Design review of a minibinder against a TIR domain-containing protein from Ktedonobacterales

Target sequence, which may be one domain of the full protein: MAESPLDVFISYSHKDKVLRDGLSTALSNLQRQNIIHTWYDGDLVPGSEWQKILMHKLTTAHIILLLISADFIASDFCYSKEMGIALERHHKGEACVIPILLRPCDWKGAPFSELQIIPENNKAITKWADRDEAFTEVTNGIRKSIAEFKSRQSRS

Starting binder, 68 residues: MSADEFLKKQGFEEIPLEDPDEIAYKKQMGENEIELVKKGNIWELNANGELRGTLREDQVEEIIRLLQ

The predicted pose of the binder on its target:
């Protein structure tokens, strides 16, 4: 009864590594259940050997998580061709791009700004009184997106 | 061919871990020290001590070839 796990690509600013680690811990149950496999990319050096892996993951991932903060928005990735590829795949239904608001910031006008951002009501993870509740809300949203993605693939 | 066999053929050094159900494979690839740790059905890939992600068995060869 094993289904193939979904590939999850996670883009973040290296300055948000602590929050990224919190998310990684929150996703551990999904990983242990072989529901997802994650790849983290927080600091891309153009022309490095890691660029080939970035492009591979961006073009094959089923779920693409964007960990939003002022530092992420300031990154070269946020306005890059690579972001455009991710958003194009989202609009084609090939991937599900999910922006996750880590810290309060001005994200209006960013390439992903028309997508639904979690947690709901634009409440950044760092504004929740209980960080575990914030990440639980995020993992619930990710589980919904996984289910919807799988449902769309089964109708093809 | 298993990912274990592939990694050994690629020159990765097998390193037993304290947990007998886990095993590490390590190789210096250019400027990167690449480590893969097998934990059940999951392969963790670390570069220079930093976790980059997890891989399925069938993704290990693919990712390593992209690093070469």
């Amino acid at each position: 009864m094993a289904e193939s796990p979904l590939d999850v690509f996670i883009s973040y600013s290296h300055k948000d590594k602590v929050l990224r680690d919190g998310l990684s811990t929150a996703l551990s149950n999904l990983q242990r259940q072989n529901i997802i496999h994650t790849w983290y990319d927080g600091d891309l050096v153009p022309g490095s050997e890691w660029q080939k892996i970035l492009m591979h993951k961006l073009t094959t991932a089923h779920i693409i998580l964007l960990l939003i903060s002022a530092d992420f928005i300031a990154s070269d990735f946020c306005y890059s061709k690579e972001m455009g590829i991710a958003l194009e795949r989202h609009h084609k239904g090939e991937a599900c791009v999910i922006p996750i608001l880590l810290r309060p910031c001005d994200w209006k006008g960013a390439p992903f700004s028309e997508l639904q951002i979690i947690p709901e009501n634009n409440k950044a993870i760092t504004k929740w009184a209980d960080r575990d509740e914030a990440f639980t809300e995020v993992t619930n949203g990710i589980r919904k997106s996984i289910a919807e993605f799988k449902s769309r693939q089964s109708r093809s | 061919m298993s990912a274990d066999e592939f990694l050994k053929k690629q020159g990765f050094e097998e390193i037993p871990l304290e947990d007998p159900d886990e095993i590490a494979y390590k190789k210096q690839m250019g400027e990167n020290e690449i480590e893969l740790v097998k934990k059940g059905n999951i392969w963790e890939l670390n570069a220079n001590g930093e976790l980059r992600g997890t891989l399925r068995e069938d993704q290990v060869e693919e990712i390593i070839r992209l690093l070469q």

The site centres on a target strand carrying His37, Thr38, Trp39 and Tyr40, beside a helix that presents Glu49, Trp50 and Ile53. In the starting design, the binder's fifth strand pairs with that strand through backbone hydrogen bonds from Arg52 and Thr54. Its third and fourth strands and second helix supply further side chains around the target's two tryptophans and Ile53.

All structures and binding changes here are computed by a model, not measured. Each trial mutates the best design so far, called the template, and is compared with it.

Trial 1 puts leucine in place of Asn32 and phenylalanine in place of Arg52, and is predicted to impair binding. Both new strand residues reach target Val45, but the hydrogen bond to target Glu49 and the salt bridge to target Asp41 disappear. Binder Ile34 and Ile63 also lose packing. The added hydrophobic surface apparently does not repay these losses.

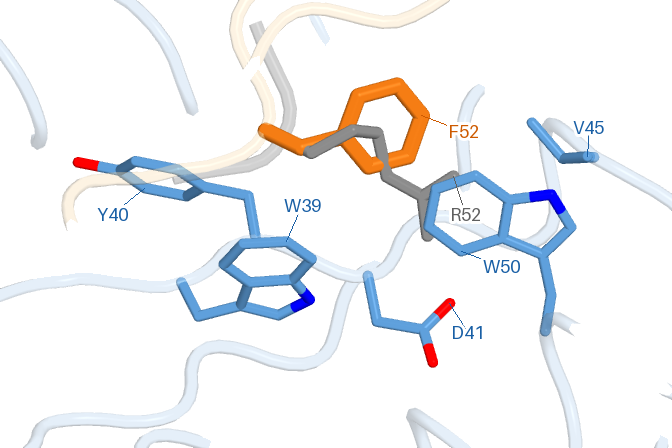
Phenylalanine (orange) in place of binder Arg52 (gray), with target residues including Trp39, Asp41, Val45 and Trp50 in blue. The close-ups each come from a single predicted structure, whose polar contacts are dashed; the text counts only contacts that most of the models share.

Trial 2, with lysine in place of Arg52 and serine in place of Arg56, is predicted to improve binding. Lys52 keeps the backbone bond to target Tyr40 and still lies against both tryptophans, while Ser56, in a loop, only grazes target His37. Binder Glu50 gains contact with target Lys17. The salt bridges to target Asp41 and Asp7 are gone and so seem dispensable, though the contacts do not clearly explain the gain. Both mutations enter the template.

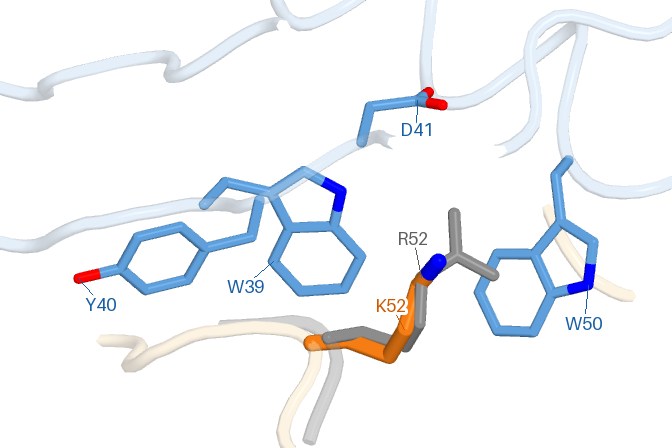
Lysine in place of binder Arg52, with target Trp39, Tyr40, Asp41 and Trp50.

In trial 3, asparagine in place of Leu45 and valine in place of Ile63 are predicted to impair binding. Asn45, on the fourth strand, still meets target Trp39, but sets a polar amide against the ring. The shorter Val63, on the second helix, scarcely reaches target Ile53. Either could weaken the hydrophobic patch, and neither is kept.

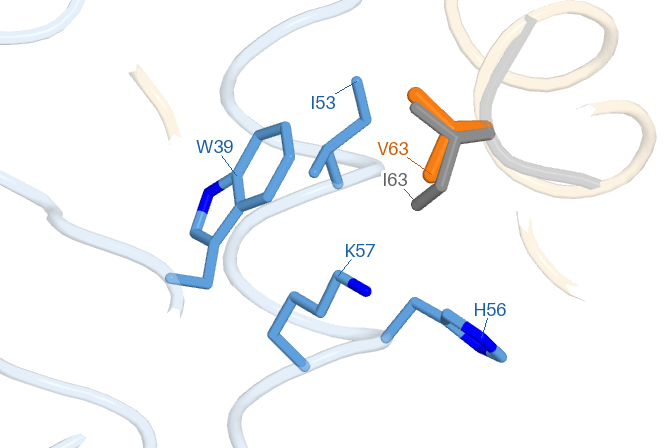
Valine in place of binder Ile63, with target Trp39, Ile53, His56 and Lys57.

Trial 4 brings tyrosine in place of Ala47 and leucine in place of Thr54, a pair predicted to impair binding greatly. Tyr47 stays on target Trp50, but binder Asn32 and Ile34 come off it, perhaps displaced by the larger ring. Leu54 keeps the strand pairing and touches target Gln31 and Tyr40, yet lacks the hydroxyl that bonds to the backbone of target Thr38. The template stands.

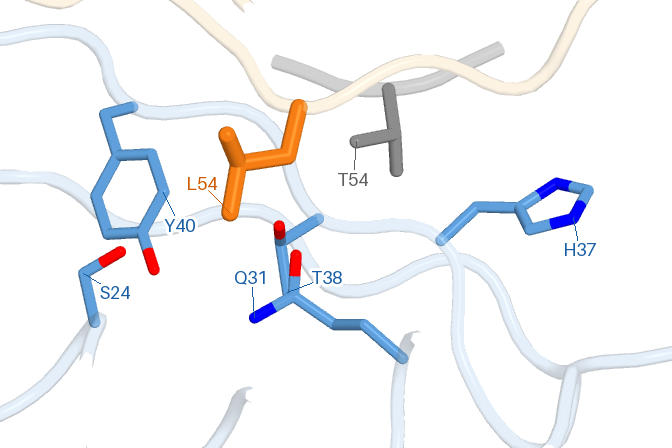
Leucine in place of binder Thr54, with target Gln31, Thr38 and Tyr40.

Trial 5 puts alanine in place of Gly53 and glutamate in place of Leu66, and is predicted to improve binding. On the pairing strand, the new methyl group rests on target Trp39, which glycine hardly touches. Glu66 gives up leucine's packing on the target helix and sits loosely near its Ile53 and Lys57, where a negative charge may suit. Binder Asn41 and Ile42 gain contacts with target Arg32 and Gln31 respectively, while some tryptophan packing is lost elsewhere. Both mutations carry forward.

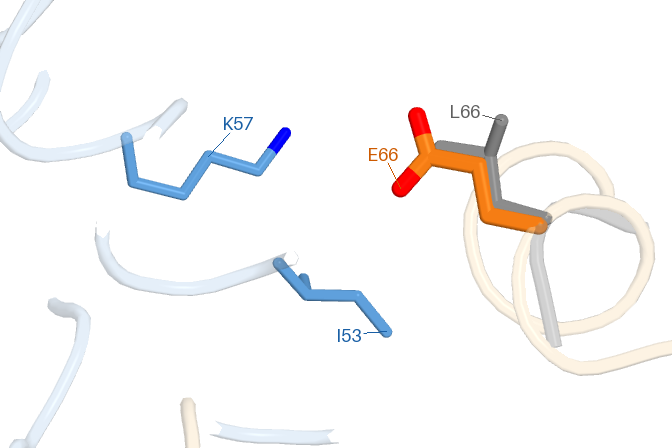
Glutamate in place of binder Leu66, with target Ile53 and Lys57 and the old binder laid onto the new pose.

Tyrosine in place of Leu55 and isoleucine in place of Glu66 make up trial 6, which is predicted to impair binding severely. Tyr55 lies against target His37 instead of Trp39, suggesting that the ring does not fit leucine's space. Ile66 gains contact with target Ile53, but binder Leu67 loses it. The two effects cannot be separated, and both mutations are dropped.

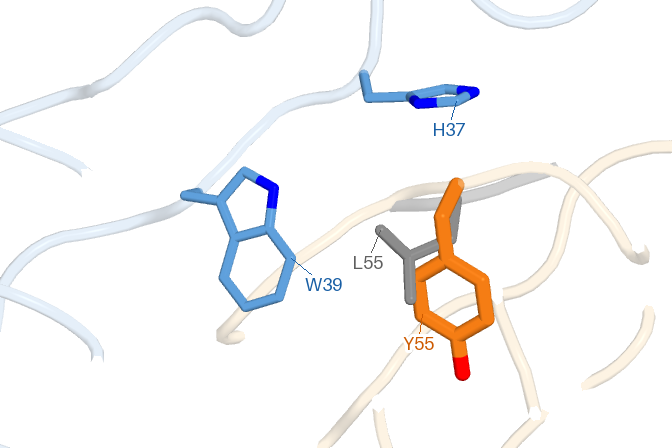
Tyrosine in place of binder Leu55, with target His37 and Trp39.

In trial 7, arginine in place of Glu66 is predicted to impair binding. It makes fuller contact with target Ile53 than glutamate does, so packing does not explain the result. A positive charge near target Lys57 is a plausible cause. Glutamate stays.

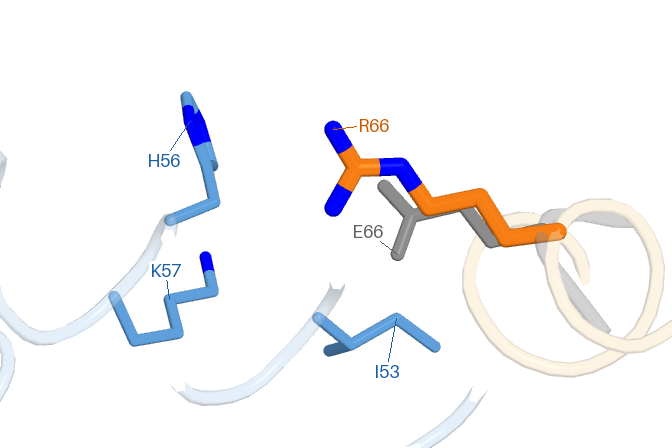
Arginine in place of binder Glu66, with target Ile53, His56 and Lys57.

Trial 8, leucine in place of Gly40, leaves predicted binding about the same. Either residue at this loop position only brushes target Arg32, so the added side chain appears to find little to hold. The template keeps glycine.

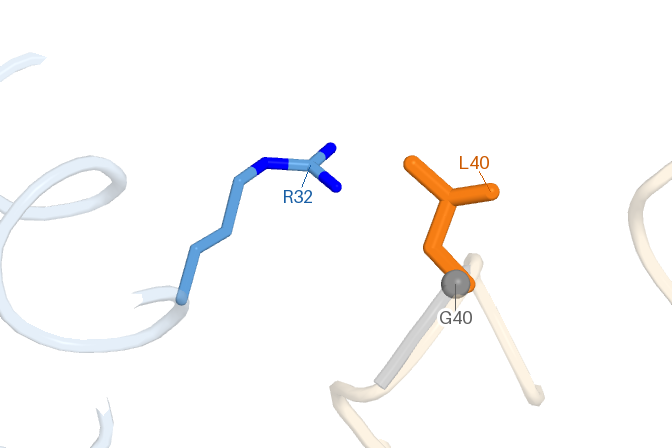
Leucine in place of binder Gly40, with target Arg32.

Threonine in place of Ala53, in trial 9, is predicted to impair binding greatly. The variant cannot be placed reliably on the target, so its contacts are unknown. Alanine sits directly against target Trp39, and a branched side chain there may push the paired strands apart. Alanine remains.

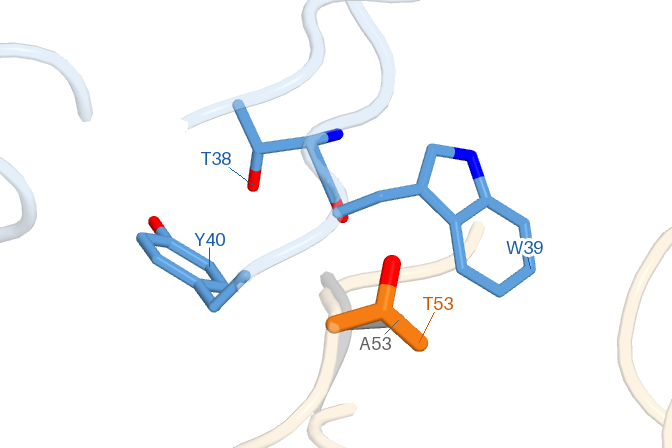
Threonine in place of binder Ala53, laid onto the template's pose, with target Thr38, Trp39 and Tyr40.

Trial 10 combines valine in place of Leu45 with methionine in place of Ala53, and is predicted to impair binding sharply. In the template these positions touch target Trp50 and Trp39 respectively, but the variant yields no dependable complex. Crowding by methionine would fit the threonine result, although shortening Leu45 may also contribute. Neither is adopted.

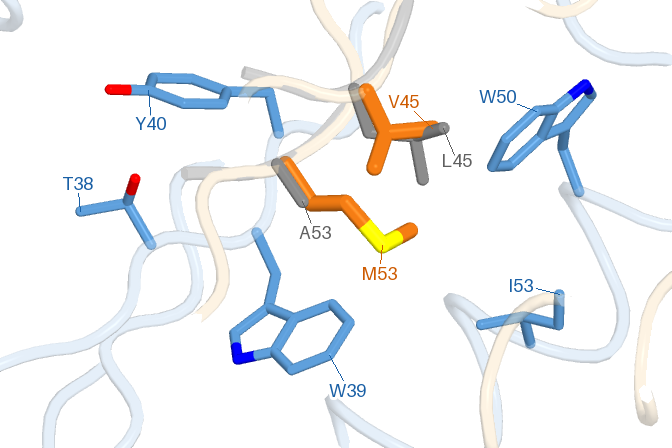
Methionine in place of binder Ala53 and valine in place of Leu45, with target Trp39, Trp50 and Ile53.

In trial 11, valine in place of Leu55 is predicted to improve binding. Valine holds target Trp39 and adds His37, to which neighbouring binder Ser56 now makes a backbone hydrogen bond. Binder Glu66 and Leu67 gain packing on target Ile53 and Glu49 respectively, although binder Thr54 and Gln59 lose hydrogen bonds. Compact and well suited to strands, valine may let the end of the strand settle closer. It joins the template.

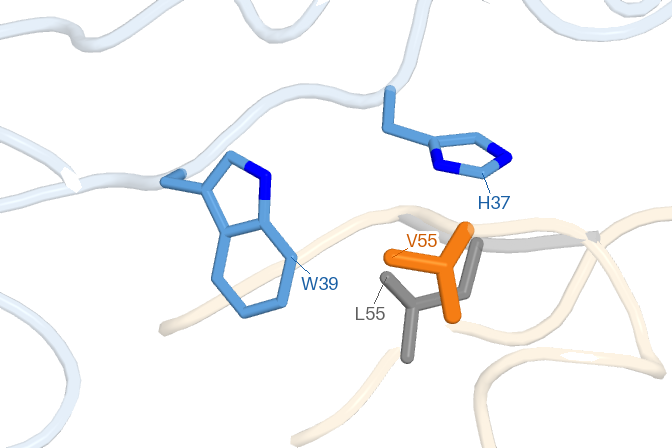
Valine in place of binder Leu55, with target His37 and Trp39.

Trial 12 sets phenylalanine in place of Ile63 and is predicted to impair binding. The ring reaches target Trp50 as well as Trp39, but binder Leu45 loses Trp50 and binder Leu67 loses target Glu49. The larger residue seems to gain its contact at its neighbours' expense, and isoleucine stays.

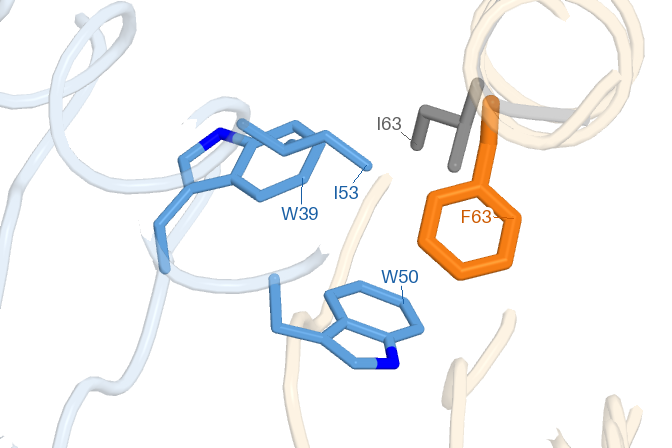
Phenylalanine in place of binder Ile63, with target Trp39, Trp50 and Ile53.

With leucine in place of Glu50 and aspartate in place of Thr54, trial 13 is predicted to impair binding greatly. The old residues contact target Leu44 and Gln31 respectively, while the new arrangement is too uncertain to read. Aspartate is a poor strand former and may disturb the pairing with target Thr38, but its effect is not isolated. The template is unchanged.

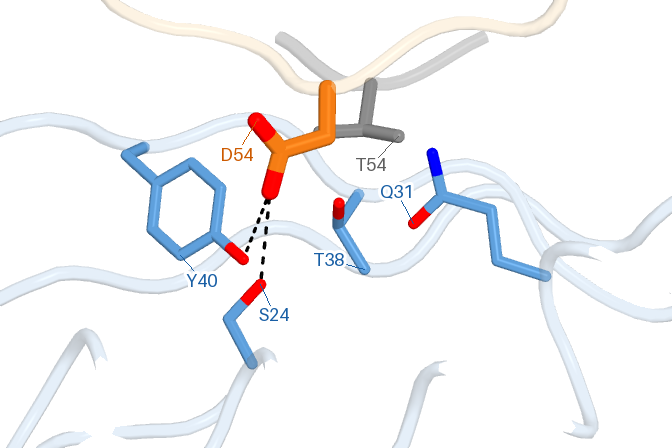
Aspartate in place of binder Thr54, with target Ser24, Gln31, Thr38 and Tyr40.

Trial 14 returns glycine in place of Ala53, which is predicted to impair binding. Packing on target Trp39 dwindles to a glancing touch. This isolates one mutation from trial 5 and supports a contribution from alanine itself, probably through filling a small space and stiffening the strand. Alanine is retained.

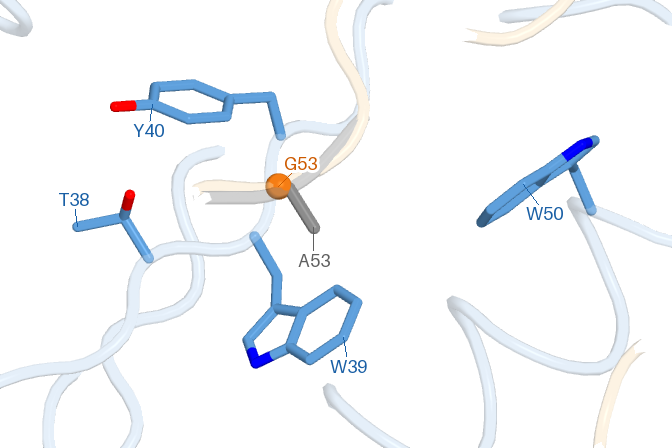
Glycine in place of binder Ala53, with target Thr38, Trp39, Tyr40 and Trp50.

Histidine in place of Leu67, in trial 15, is predicted to impair binding severely. From the end of the second helix, leucine spans target Glu49, Trp50 and Ile53, whereas histidine loses Ile53. A flat, polar ring probably matches this largely hydrophobic surface poorly. Leucine stays.

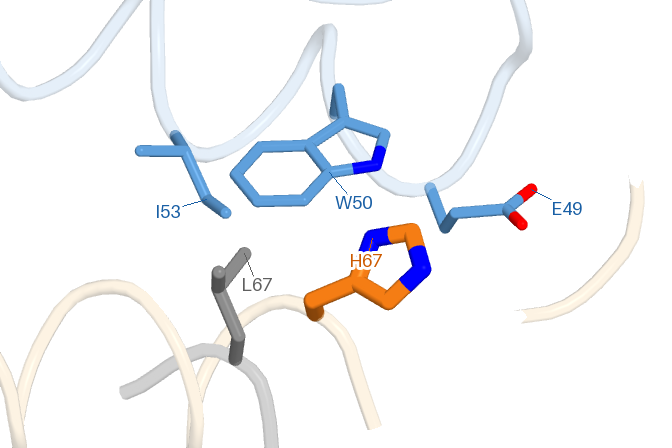
Histidine in place of binder Leu67, with target Glu49, Trp50 and Ile53.

In trial 16, aspartate in place of Glu66 is predicted to leave binding essentially unchanged. Both acids rest against target Ile53. Taken with the arginine trial, this suggests that charge matters more here than exact length. The template keeps glutamate.

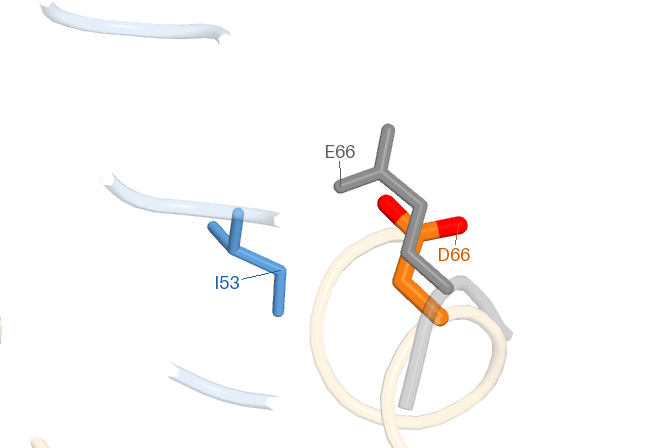
Aspartate in place of binder Glu66, with target Ile53.

Trial 17 puts tyrosine in place of Leu51 and arginine in place of Gln59, and is predicted to impair binding greatly. In the template, Leu51 on the pairing strand lies against target Arg20 and Tyr40, and Gln59 on the second helix meets target His37. Both replacements are bulkier, but without a trustworthy model of the complex, crowding is only a guess. Neither is kept.

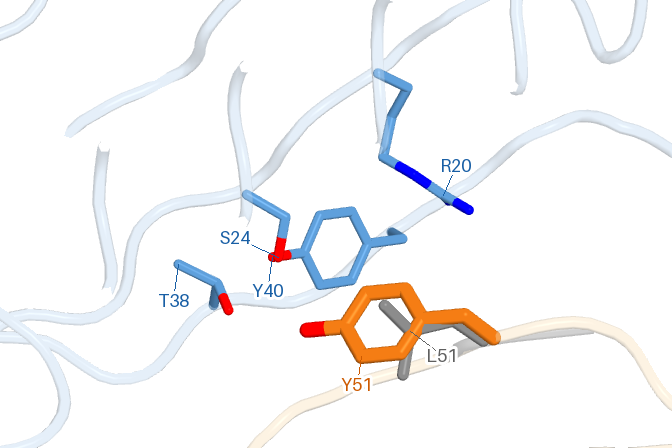
Tyrosine in place of binder Leu51, laid onto the template's pose, with target Arg20, Ser24, Thr38 and Tyr40.

In trial 18, arginine in place of Lys52 and glycine in place of Ser56 are predicted to impair binding. Arginine makes the same contacts as lysine, without recovering the salt bridge to target Asp41. Glycine keeps the backbone bond to target His37 but loses serine's additional hydrogen bond and packing there, and binder Leu67 slips off target Glu49. The contacts point toward the loss of serine, though either mutation could be responsible. The template stands.

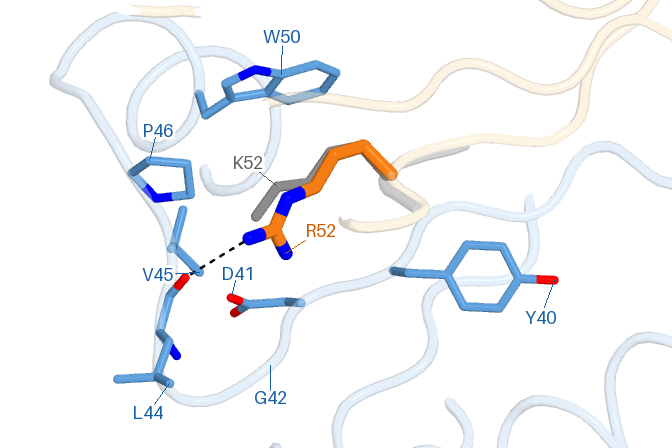
Arginine in place of binder Lys52, with target Tyr40, Asp41 and Trp50 among the surrounding residues.

The best design overall comes from trial 11 and is predicted to bind far better than the start. Its new residues are Lys52, Ala53, Val55, Ser56 and Glu66, and its interface is modelled with confidence.

Final sequence: MSADEFLKKQGFEEIPLEDPDEIAYKKQMGENEIELVKKGNIWELNANGELKATVSEDQVEEIIRELQ

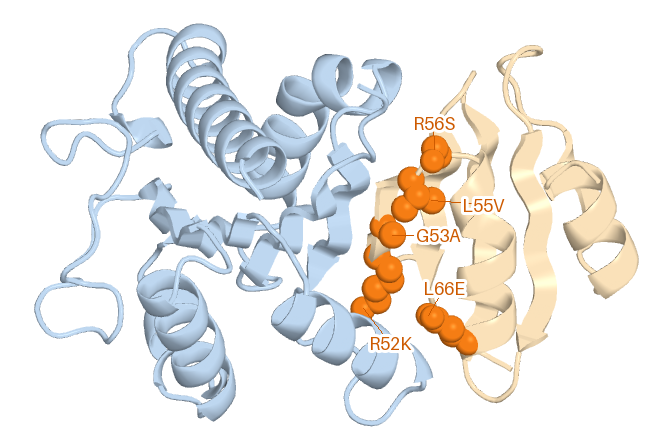
The final complex, with the target pale blue, the binder pale orange and the side chains that differ from the start as orange spheres.

Against this target, the predictions favor a binder strand whose positions 52 and 54 pair with the backbone of target Tyr40 and Thr38, with compact side chains facing target Trp39. The clearest evidence is for alanine at binder position 53, where glycine seems too small and threonine too large, and for valine over leucine at 55. Binder Lys52, on target Trp50, and Ser56, on target His37, are favored as a pair. Binder Glu50, Leu51 and Thr54 are reasonable to keep, although each is changed only alongside another mutation.

Around the target's tryptophans and Ile53, the predictions favor aliphatic side chains: binder Ile63 and especially Leu67, with less direct support for Leu45 and Ala47. At binder position 66, either acid does better than arginine. The changes to avoid are added bulk facing target Trp39, a polar ring at binder position 67 and a positive charge at 66. An extra contact is a poor guide on its own, since several larger side chains gain one while their neighbours lose theirs and predicted binding falls.